Engineer: The target is the probable transcription termination protein NusA from Hadesarchaea archaeon: MSITLSEEEMRYISLLEMVSGVKARDCIFSEEENRLIFLVEKELVGLCVGKNGRHIKKLRRLLGKEVEVVGYSEDPEEFLRLLFAPVQLSSLTLTEEDGKKVAVVEVRPQEKGLAIGKAGARIKRAKKLAQRNLGIHNIIIR

The starting antibody Fv, numbered sequentially along each chain, is: VH: QVQLVESGGGVVQPGRSLRLSCAASGFTFSKHSLHWVRQAPGKGLEWVAVIGDDGSSKRYADSVRGRFTISRDNSKNTLFLQVTSLRAEDTAVYYCAKSGAGQFWALAYWGQGTPVTVSS VL: DIQMTQSPSTLSASVGDRVTITCRASQSILIAVAWYQQKPGKAPKLLIYKASNLQSGVPSRFSGSGSGTEFTLTISSLQPDDFATYYCQQSIRYYTFGQGTKVDIK

Computed backbone of the complex, before any changes:
């Protein structure tokens, strides 16, 4: 699945690369969190963030926005677990509904609110990244 | 070749409105951010607004927030600026400009501008 | 907003002179600076982007340098076509232009 980036998303990716040396795969903006989320190869997350978070701190000051880095994996199960970290998925099933990919995830009942996030922010960004990067139409938390 | 042609300027009284247009050609309009930049007589350039390629991302200079609305019609390759509650300090030539990744989001192409004069 | 301050506001120069214009940002903007030339009654023309990259079709006597907060535009040997007003511009946080530098004939 190829990702179509907006011009603004491409600009943010370029700025991250200037600061960190790491080229992100994707970038989305979470309105609910006022936060940029960069998706980088999981092996590059540490390099991207920098020692003591120095790269991300610099980018926050430059842009005046919150910034978060999330690891990408080509393995759909691992990727979905990375999207919900630090909340652990107790189970994960990839299925189809009307010919469209759907992820059904379970978390501990007391962590369901954390997995959804305030105003649904966490599940919304997880769905967006999963759709854009792995073609997953929907994510259902049980 | 990239062409940007502004229209819709004129002389108006304070408190009135105008709709500025920019007709674009020579590039894939729907894949690029577009800007309005203005220049008051004898003054420097002032960036006014930007709209993202799909029309969903909009940003404004503080001097025009709440009074100006940027929009686009990708089916007609046209950029718009609705200017309302006009004040004397809005008197300027209004330029349409295009940015993109190829010039690191600098404004590589400009129209010739449309003059707006706000006068009682 | 990020303020861009140009110096000088006006300079007088002769054909053949080396001209240097400085732009200072109120905070670091990496290399996200562009330079424009504008002649009376005309739209601005992009000269330099990304602090030092020459736009296609711009004469090689124009050059840019700098990073962080301080940037320069240099014209190595001023030509009659170069008498104009020059603007710097940042593109890190929205867009801000410097106030301009007018280059006049001496």
């Amino acid at each position: 699945m190829s990702i179509t980036l907006s011009e603004e998303e491409m600009r943010y990716i370029s700025l991250l690369e200037m600061v960190s040396g790491v080229k992100a795969r994707d970038c989305i903006f979470s309105e609910e969190e006022n936060r940029l989320i960069f998706l980088v190869e999981k092996e590059l997350v540490g390099l991207c963030v920098g020692k003591n978070g120095r790269h991300i701190k610099k980018l926050r000051r430059l842009l005046g926005k919150e910034v978060e880095v999330v690891g990408y994996s080509e393995d759909p199960e691992e990727f979905l677990r990375l999207l919900f970290a630090p909340v652990q998925l107790s189970s994960l099933t990839l299925t189809e509904e009307d010919g469209k990919k759907v992820a059904v995830v379970e978390v501990r009942p007391q962590e369901k609110g954390l997995a959804i996030g305030k105003a649904g922010a966490r599940i919304k960004r997880a769905k967006k990244l999963a759709q854009r990067n792995l073609g997953i139409h929907n994510i259902i938390i049980r | 070749q990239v062409q940007l042609v502004e229209s819709g300027g004129g002389v108006v009284q304070p408190g009135r409105s105008l709709r500025l247009s920019c007709a674009a050609s020579g590039f894939t309009f729907s894949k690029h951010s577009l800007h309005w930049v203005r220049q008051a007589p004898g003054k420097g350039l002032e960036w006014v607004a930007v709209i993202g390629d799909d029309g969903s991302s909009k940003r404004y200079a503080d001097s025009v927030r709440g009074r100006f609305t940027i929009s686009r019609d990708n089916s007609k390759n046209t950029l718009f600026l609705q200017v309302t509650s006009l004040r004397a300090e809005d008197t300027a030539v209004y330029y349409c400009a295009k940015s993109g990744a190829g010039q690191f989001w600098a404004l590589a192409y400009w129209g010739q501008g449309t003059p707006v004069t706000v006068s009682s | 907003d990020i303020q861009m301050t140009q110096s000088p506001s006006t300079l007088s120069a002769s054909v053949g002179d080396r001209v240097t214009i400085t732009c200072r940002a109120s905070q670091s903007i990496l290399i996200a600076v562009a330079w424009y030339q504008q002649k009376p009654g005309k739209a601005p023309k992009l000269l330099i982007y990304k602090a030092s990259n020459l736009q296609s079709g711009v004469p090689s006597r124009f050059s840019g340098s700098g990073s962080g907060t301080e940037f320069t535009l240099t014209i190595s040997s001023l030509q009659p076509d170069d008498f104009a007003t020059y603007y710097c511009q940042q593109s890190i946080r929205y867009y801000t232009f410097g106030q301009g530098t007018k280059v006049d004939i001496k």

Analyst: The structures and binding effects here, however plausible, are computed rather than measured.

Engineer: Following VL leucine 30 to lysine and VL serine 91 to leucine, how does binding compare with the start, our first reference?

Analyst: It is predicted to be far worse. In the reference, VL Leu30 rests against target Met18 and Leu62, and VL Ser91 makes a backbone hydrogen bond to target Arg11. The variant has no reliable pose. A charge beside that hydrophobic patch could be costly, as could bulk near target Arg11.

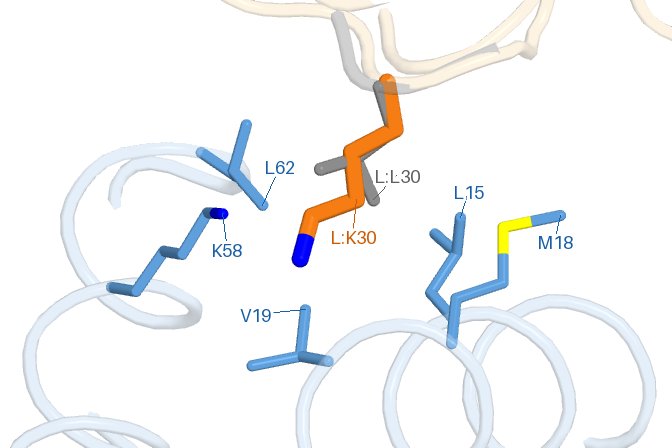
VL leucine 30 to lysine, overlaid on the reference pose near target Met18 and Leu62, with the old side chain gray, the new orange and target residues blue. Each close-up shows one of several predicted models, with close polar atoms joined by dashes; some don't hold up in repeat predictions, and the text doesn't count them.

Engineer: Is the design with VH aspartate 53 to tyrosine and VH alanine 101 to tyrosine a stronger binder than the reference?

Analyst: No, it is predicted to be weaker. VH Tyr53 lies against target Ser6, as the aspartate does, while VH Tyr101 trades alanine's faint contact with target Glu7 for packing against target Met10. These contacts don't explain the decline.

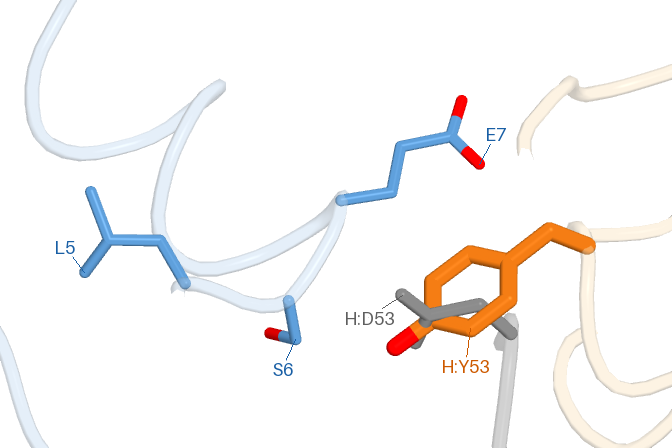
VH aspartate 53 to tyrosine, with target Leu5, Ser6 and Glu7.

Engineer: How would binding shift with VH serine 99 to glutamate, VL serine 91 to aspartate and VL isoleucine 92 to leucine?

Analyst: It is expected to weaken sharply, and the binder cannot be placed with confidence. VH Ser99 grazes target Glu7, so a glutamate there may be repelled. Both original VL residues make backbone hydrogen bonds to target Arg11, and VL Ile92 covers target Leu15 and Leu62, a fit the new side chains could disturb.

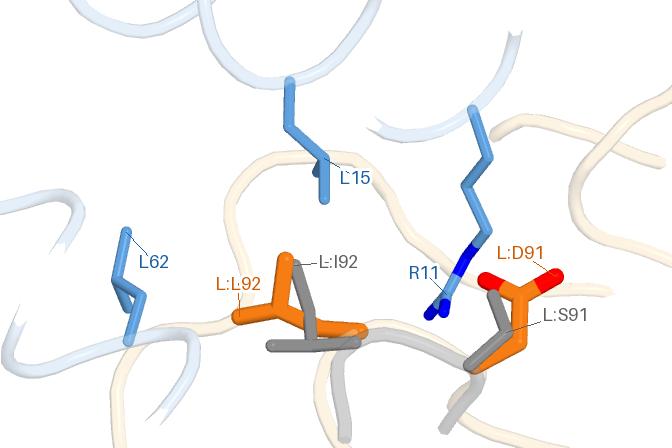
VL isoleucine 92 to leucine and serine 91 to aspartate, with target Arg11, Leu15 and Leu62.

Engineer: Is a design with VL leucine 30 to arginine, VL isoleucine 31 to valine and VL serine 91 to leucine stronger or weaker?

Analyst: Much weaker in the prediction, with no dependable pose. VL Leu30 and Ile31 both touch target Met18, and a charge plus a shorter side chain may cover it poorly. VL Leu91 also recurs at the position that bonds to target Arg11, so the cause stays open.

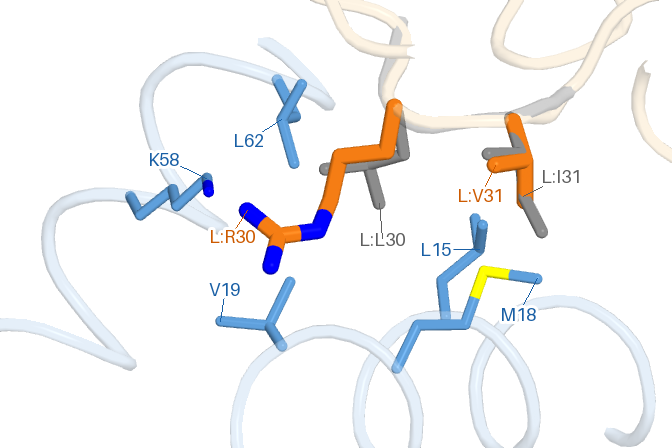
VL leucine 30 to arginine and isoleucine 31 to valine, overlaid on the reference pose near target Met18 and Leu62.

Engineer: Following VL tyrosine 95 to tryptophan, how does the binder compare with the reference?

Analyst: It is predicted to bind better and becomes the reference. Neither residue at this CDR-L3 position keeps contact with the target, so the larger ring probably acts by rearranging neighbouring loops. VH Phe104 leaves target Met18 for Met10 and Arg11, and VH Trp105 gains target Leu15, though VH Ser33 loses its hydrogen bonding to target Glu7.

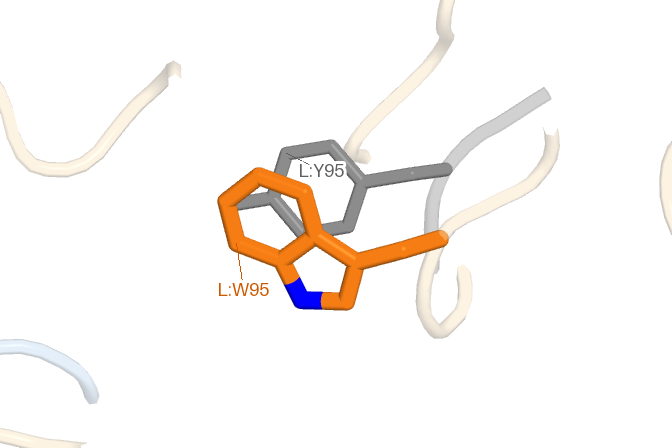
VL tyrosine 95 to tryptophan, with no target residue near enough to draw.

Engineer: Does VH histidine 32 to serine make a stronger binder?

Analyst: No, the modelled binding is about equivalent, so the reference stays. VH His32, in CDR-H1, hydrogen bonds to target Glu7, which the shorter serine hardly reaches. That bond seems dispensable in this setting.

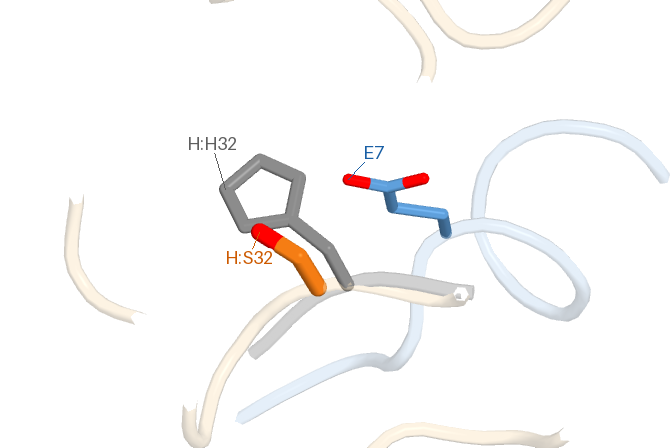
VH histidine 32 to serine, with target Glu7.

Engineer: How would binding shift if the binder took on VH phenylalanine 104 to glutamate and VH tryptophan 105 to tyrosine?

Analyst: It is predicted to weaken greatly, leaving no trustworthy pose. These CDR-H3 residues lie along a target helix, VH Phe104 against its Glu7, Met10 and Arg11, and VH Trp105 against its Arg11, Ser14, Leu15 and Met18. The mutations probably sacrifice nonpolar coverage while bringing an acid near target Glu7.

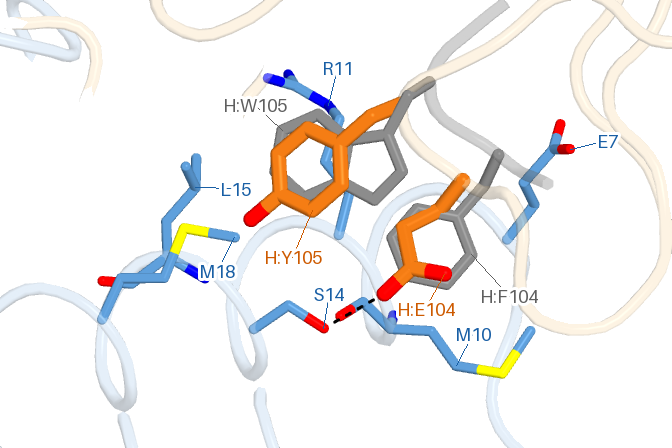
VH phenylalanine 104 to glutamate and tryptophan 105 to tyrosine, with target Glu7, Arg11, Leu15 and Met18.

Engineer: With VH arginine 59 to glycine, VL leucine 30 to valine and VL isoleucine 92 to leucine, is the binder stronger or weaker?

Analyst: Far weaker, as computed, and its placement is uncertain. Removing VH Arg59 should ease repulsion from target Lys65, but glycine may loosen CDR-H2. VL Leu30 and Ile92 both meet target Leu62, where a change in length or branching could spoil the fit despite staying hydrophobic.

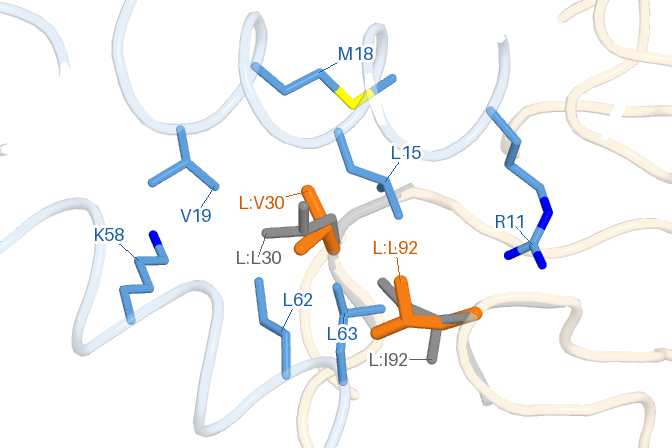
VL leucine 30 to valine and isoleucine 92 to leucine, overlaid on the reference pose near target Leu15, Met18 and Leu62.

Engineer: After VH aspartate 53 to glutamine, VH serine 99 to glutamate and VL arginine 93 to methionine, how does binding compare?

Analyst: It is predicted to be much worse, and no convincing pose emerges. VL Arg93 hydrogen bonds to the backbone of target Arg61 and Leu62, and methionine's side chain cannot donate such bonds. VH Ser99 by now bonds to target Glu7, which glutamate could repel. The contact between VH Asp53 and target Ser6 may also change.

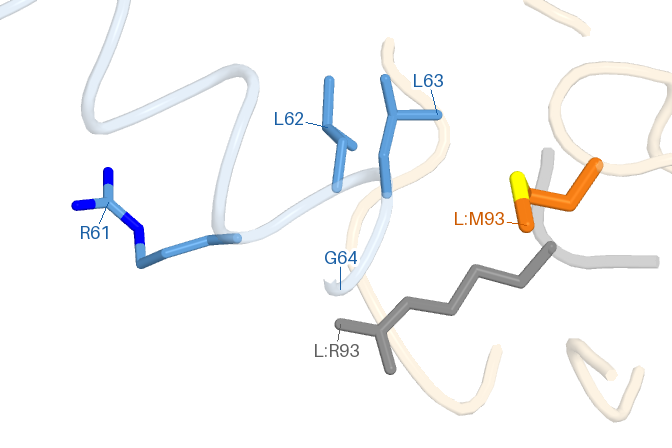
VL arginine 93 to methionine, with target Arg61, Leu62, Leu63 and Gly64.

Engineer: Is the design with VH arginine 59 to threonine, VH phenylalanine 104 to glycine and VL arginine 93 to phenylalanine stronger?

Analyst: No, it is expected to be far weaker, with no settled pose. Glycine removes the VH ring lying on target Glu7, Met10 and Arg11, and VL Phe93 cannot reproduce arginine's bonds to the target backbone. Those losses plausibly outweigh any relief near target Lys65 from replacing VH Arg59.

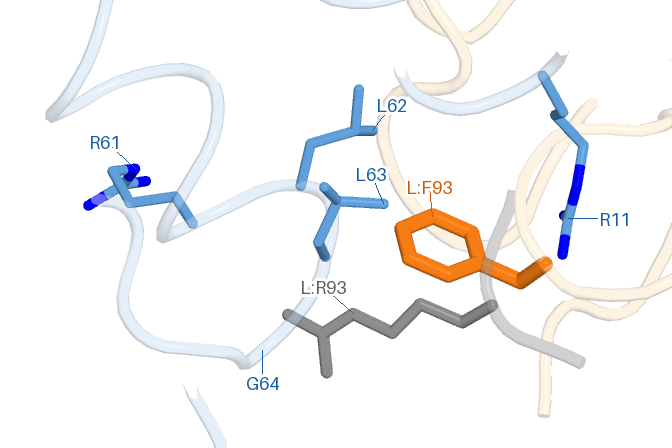
VL arginine 93 to phenylalanine, with target Arg11, Arg61, Leu62 and Leu63.

Engineer: How would binding shift with VH serine 33 to aspartate and VH phenylalanine 104 to proline?

Analyst: It is predicted to strengthen, and both mutations join the reference. VH Pro104 keeps the contacts with target Glu7, Met10 and Arg11 and adds a backbone hydrogen bond to that arginine. Where serine only brushes target Glu7, VH Asp33 presses against it and forms a backbone hydrogen bond. These gains, perhaps helped by proline's rigidity, seem to offset the neighbouring negative charges and a lost bond between VH Ser57 and target Glu8.

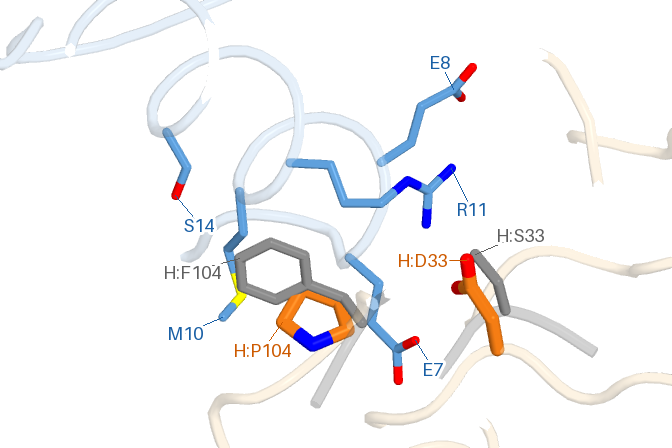
VH serine 33 to aspartate and phenylalanine 104 to proline, with target Glu7, Glu8, Met10 and Arg11.

Engineer: Is the binder stronger or weaker with VH serine 99 to tyrosine, VH leucine 107 to phenylalanine and VL tyrosine 94 to asparagine?

Analyst: Stronger, by prediction, and all three carry forward. VH Tyr99 replaces a hydrogen bond to target Glu7 with packing, and VH His32 now leans on that glutamate too. The other two positions have no lasting target contact before or after. However, VH Asp33 loses its packing on target Glu7, VH Pro104 loses its bond to target Arg11, and VH Asp33 and Arg59 approach like charges on target Glu8 and Arg11, respectively. Such mixed contacts don't readily explain the gain.

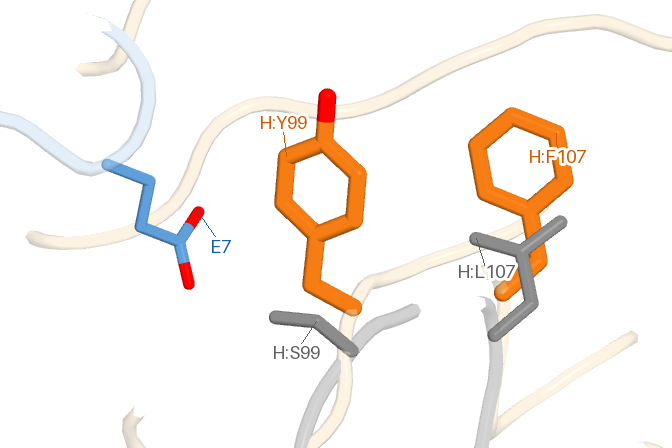
VH serine 99 to tyrosine and leucine 107 to phenylalanine, with target Glu7.

Engineer: Following VH histidine 32 to serine and VH aspartate 33 to valine, how does the binder compare?

Analyst: Its computed binding is far worse. VH Ser32 gives up histidine's hydrogen bond and packing with target Glu7. VH Val33 keeps the backbone bond, removes the like charge and touches target Glu8, which looks harmless. Histidine may matter more now that it also packs, or valine may suit this polar spot poorly.

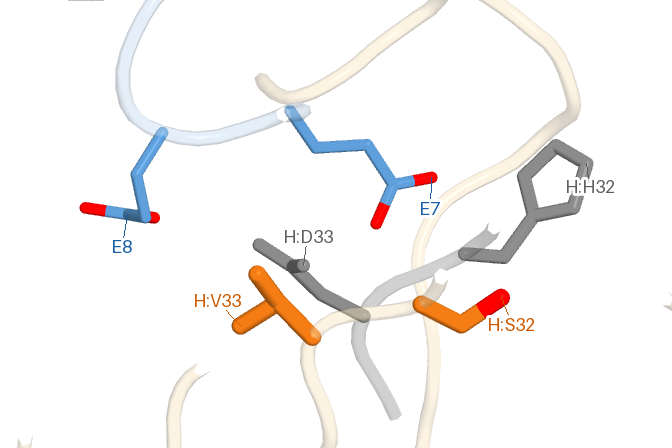
VH histidine 32 to serine and aspartate 33 to valine, with target Glu7 and Glu8.

Engineer: Do VH serine 56 to glutamate, VH tyrosine 99 to serine and VL isoleucine 92 to lysine give a stronger binder?

Analyst: No, a much weaker one is predicted, without a credible pose. VH Ser56 skims target Glu31, so glutamate risks repulsion, and the tyrosine ring against target Glu7 is gone. VL Lys92 also puts a charge where isoleucine meets hydrophobic target Leu15. Any of these could contribute.

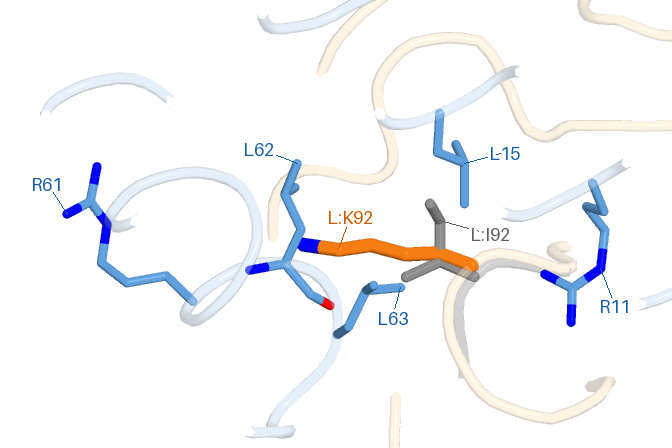
VL isoleucine 92 to lysine, overlaid on the reference pose near target Arg11, Leu15 and Leu62.

Engineer: How would binding shift with VH aspartate 53 to glutamate, VH tyrosine 99 to serine and VH proline 104 to isoleucine?

Analyst: It is expected to fall steeply. Locally the contacts look reasonable: VH Glu53 meets target Ser6 more fully, VH Ser99 hydrogen bonds to target Glu7, and VH Ile104 adds target Met10. But the binder shifts, and target Glu7 loses its packing with VH His32 and its backbone bond with VH Asp33. The replaced residues may together help keep CDR-H1 seated.

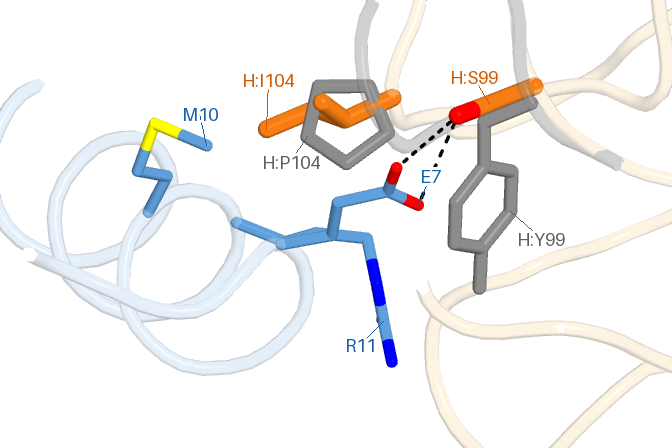
VH tyrosine 99 to serine and proline 104 to isoleucine, with target Glu7, Met10 and Arg11.

Engineer: Is the design with VL serine 28 to threonine and VL serine 91 to asparagine stronger or weaker?

Analyst: Neither, it is predicted to be about on par, so the reference stays. VL Thr28 remains peripheral, grazing target Lys58 as well as Leu62. VL Asn91 preserves the backbone bond to target Arg11, and VL Ile92 regains its own, without evident benefit.

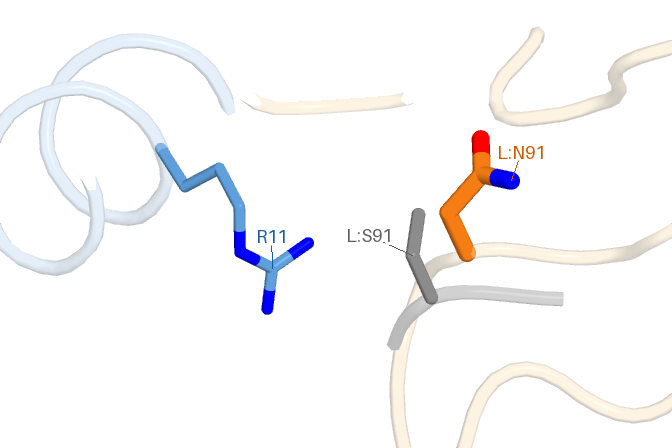
VL serine 91 to asparagine, with target Arg11.

Engineer: Which design is best overall?

Analyst: The one carrying VH Asp33, Tyr99, Pro104 and Phe107 with VL Asn94 and Trp95. It is predicted to bind far better than the start, with moderate confidence in the modelled interface. Its sequence is: VH: QVQLVESGGGVVQPGRSLRLSCAASGFTFSKHDLHWVRQAPGKGLEWVAVIGDDGSSKRYADSVRGRFTISRDNSKNTLFLQVTSLRAEDTAVYYCAKYGAGQPWAFAYWGQGTPVTVSS VL: DIQMTQSPSTLSASVGDRVTITCRASQSILIAVAWYQQKPGKAPKLLIYKASNLQSGVPSRFSGSGSGTEFTLTISSLQPDDFATYYCQQSIRNWTFGQGTKVDIK

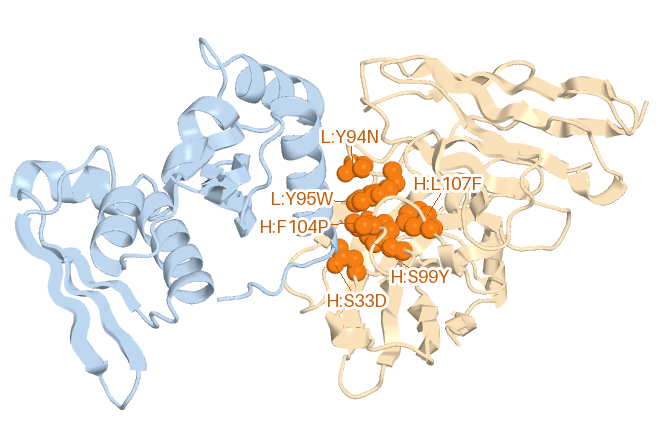
The final complex, with the target pale blue, the binder pale orange and side chains that differ from the start as orange spheres.

Engineer: What does this target want from a binder?

Analyst: The predictions favor surrounding target Glu7 with a hydrogen-bonding ring at VH His32, a backbone bond from VH Asp33, and packing from VH Tyr99 and Pro104. Target Arg11 takes packing from VH Pro104 and Trp105 and a backbone bond from VL position 91, where small, neutral serine or asparagine fits. The hydrophobic patch of target Leu15, Met18 and Leu62 favors large nonpolar partners in VH Trp105 and VL Leu30, Ile31 and Ile92, while VL Arg93 donates hydrogen bonds to the nearby target backbone. Behind the interface, tryptophan at VL position 95 is the only mutation that improves predicted binding on its own.

The other gains and all the losses come from combined mutations, so individual roles are inferred. With that caution, the predictions favor avoiding charges against the hydrophobic patch, glutamate at VH positions 99 and 104, leucine or aspartate at VL position 91, and nonpolar replacements for VL Arg93.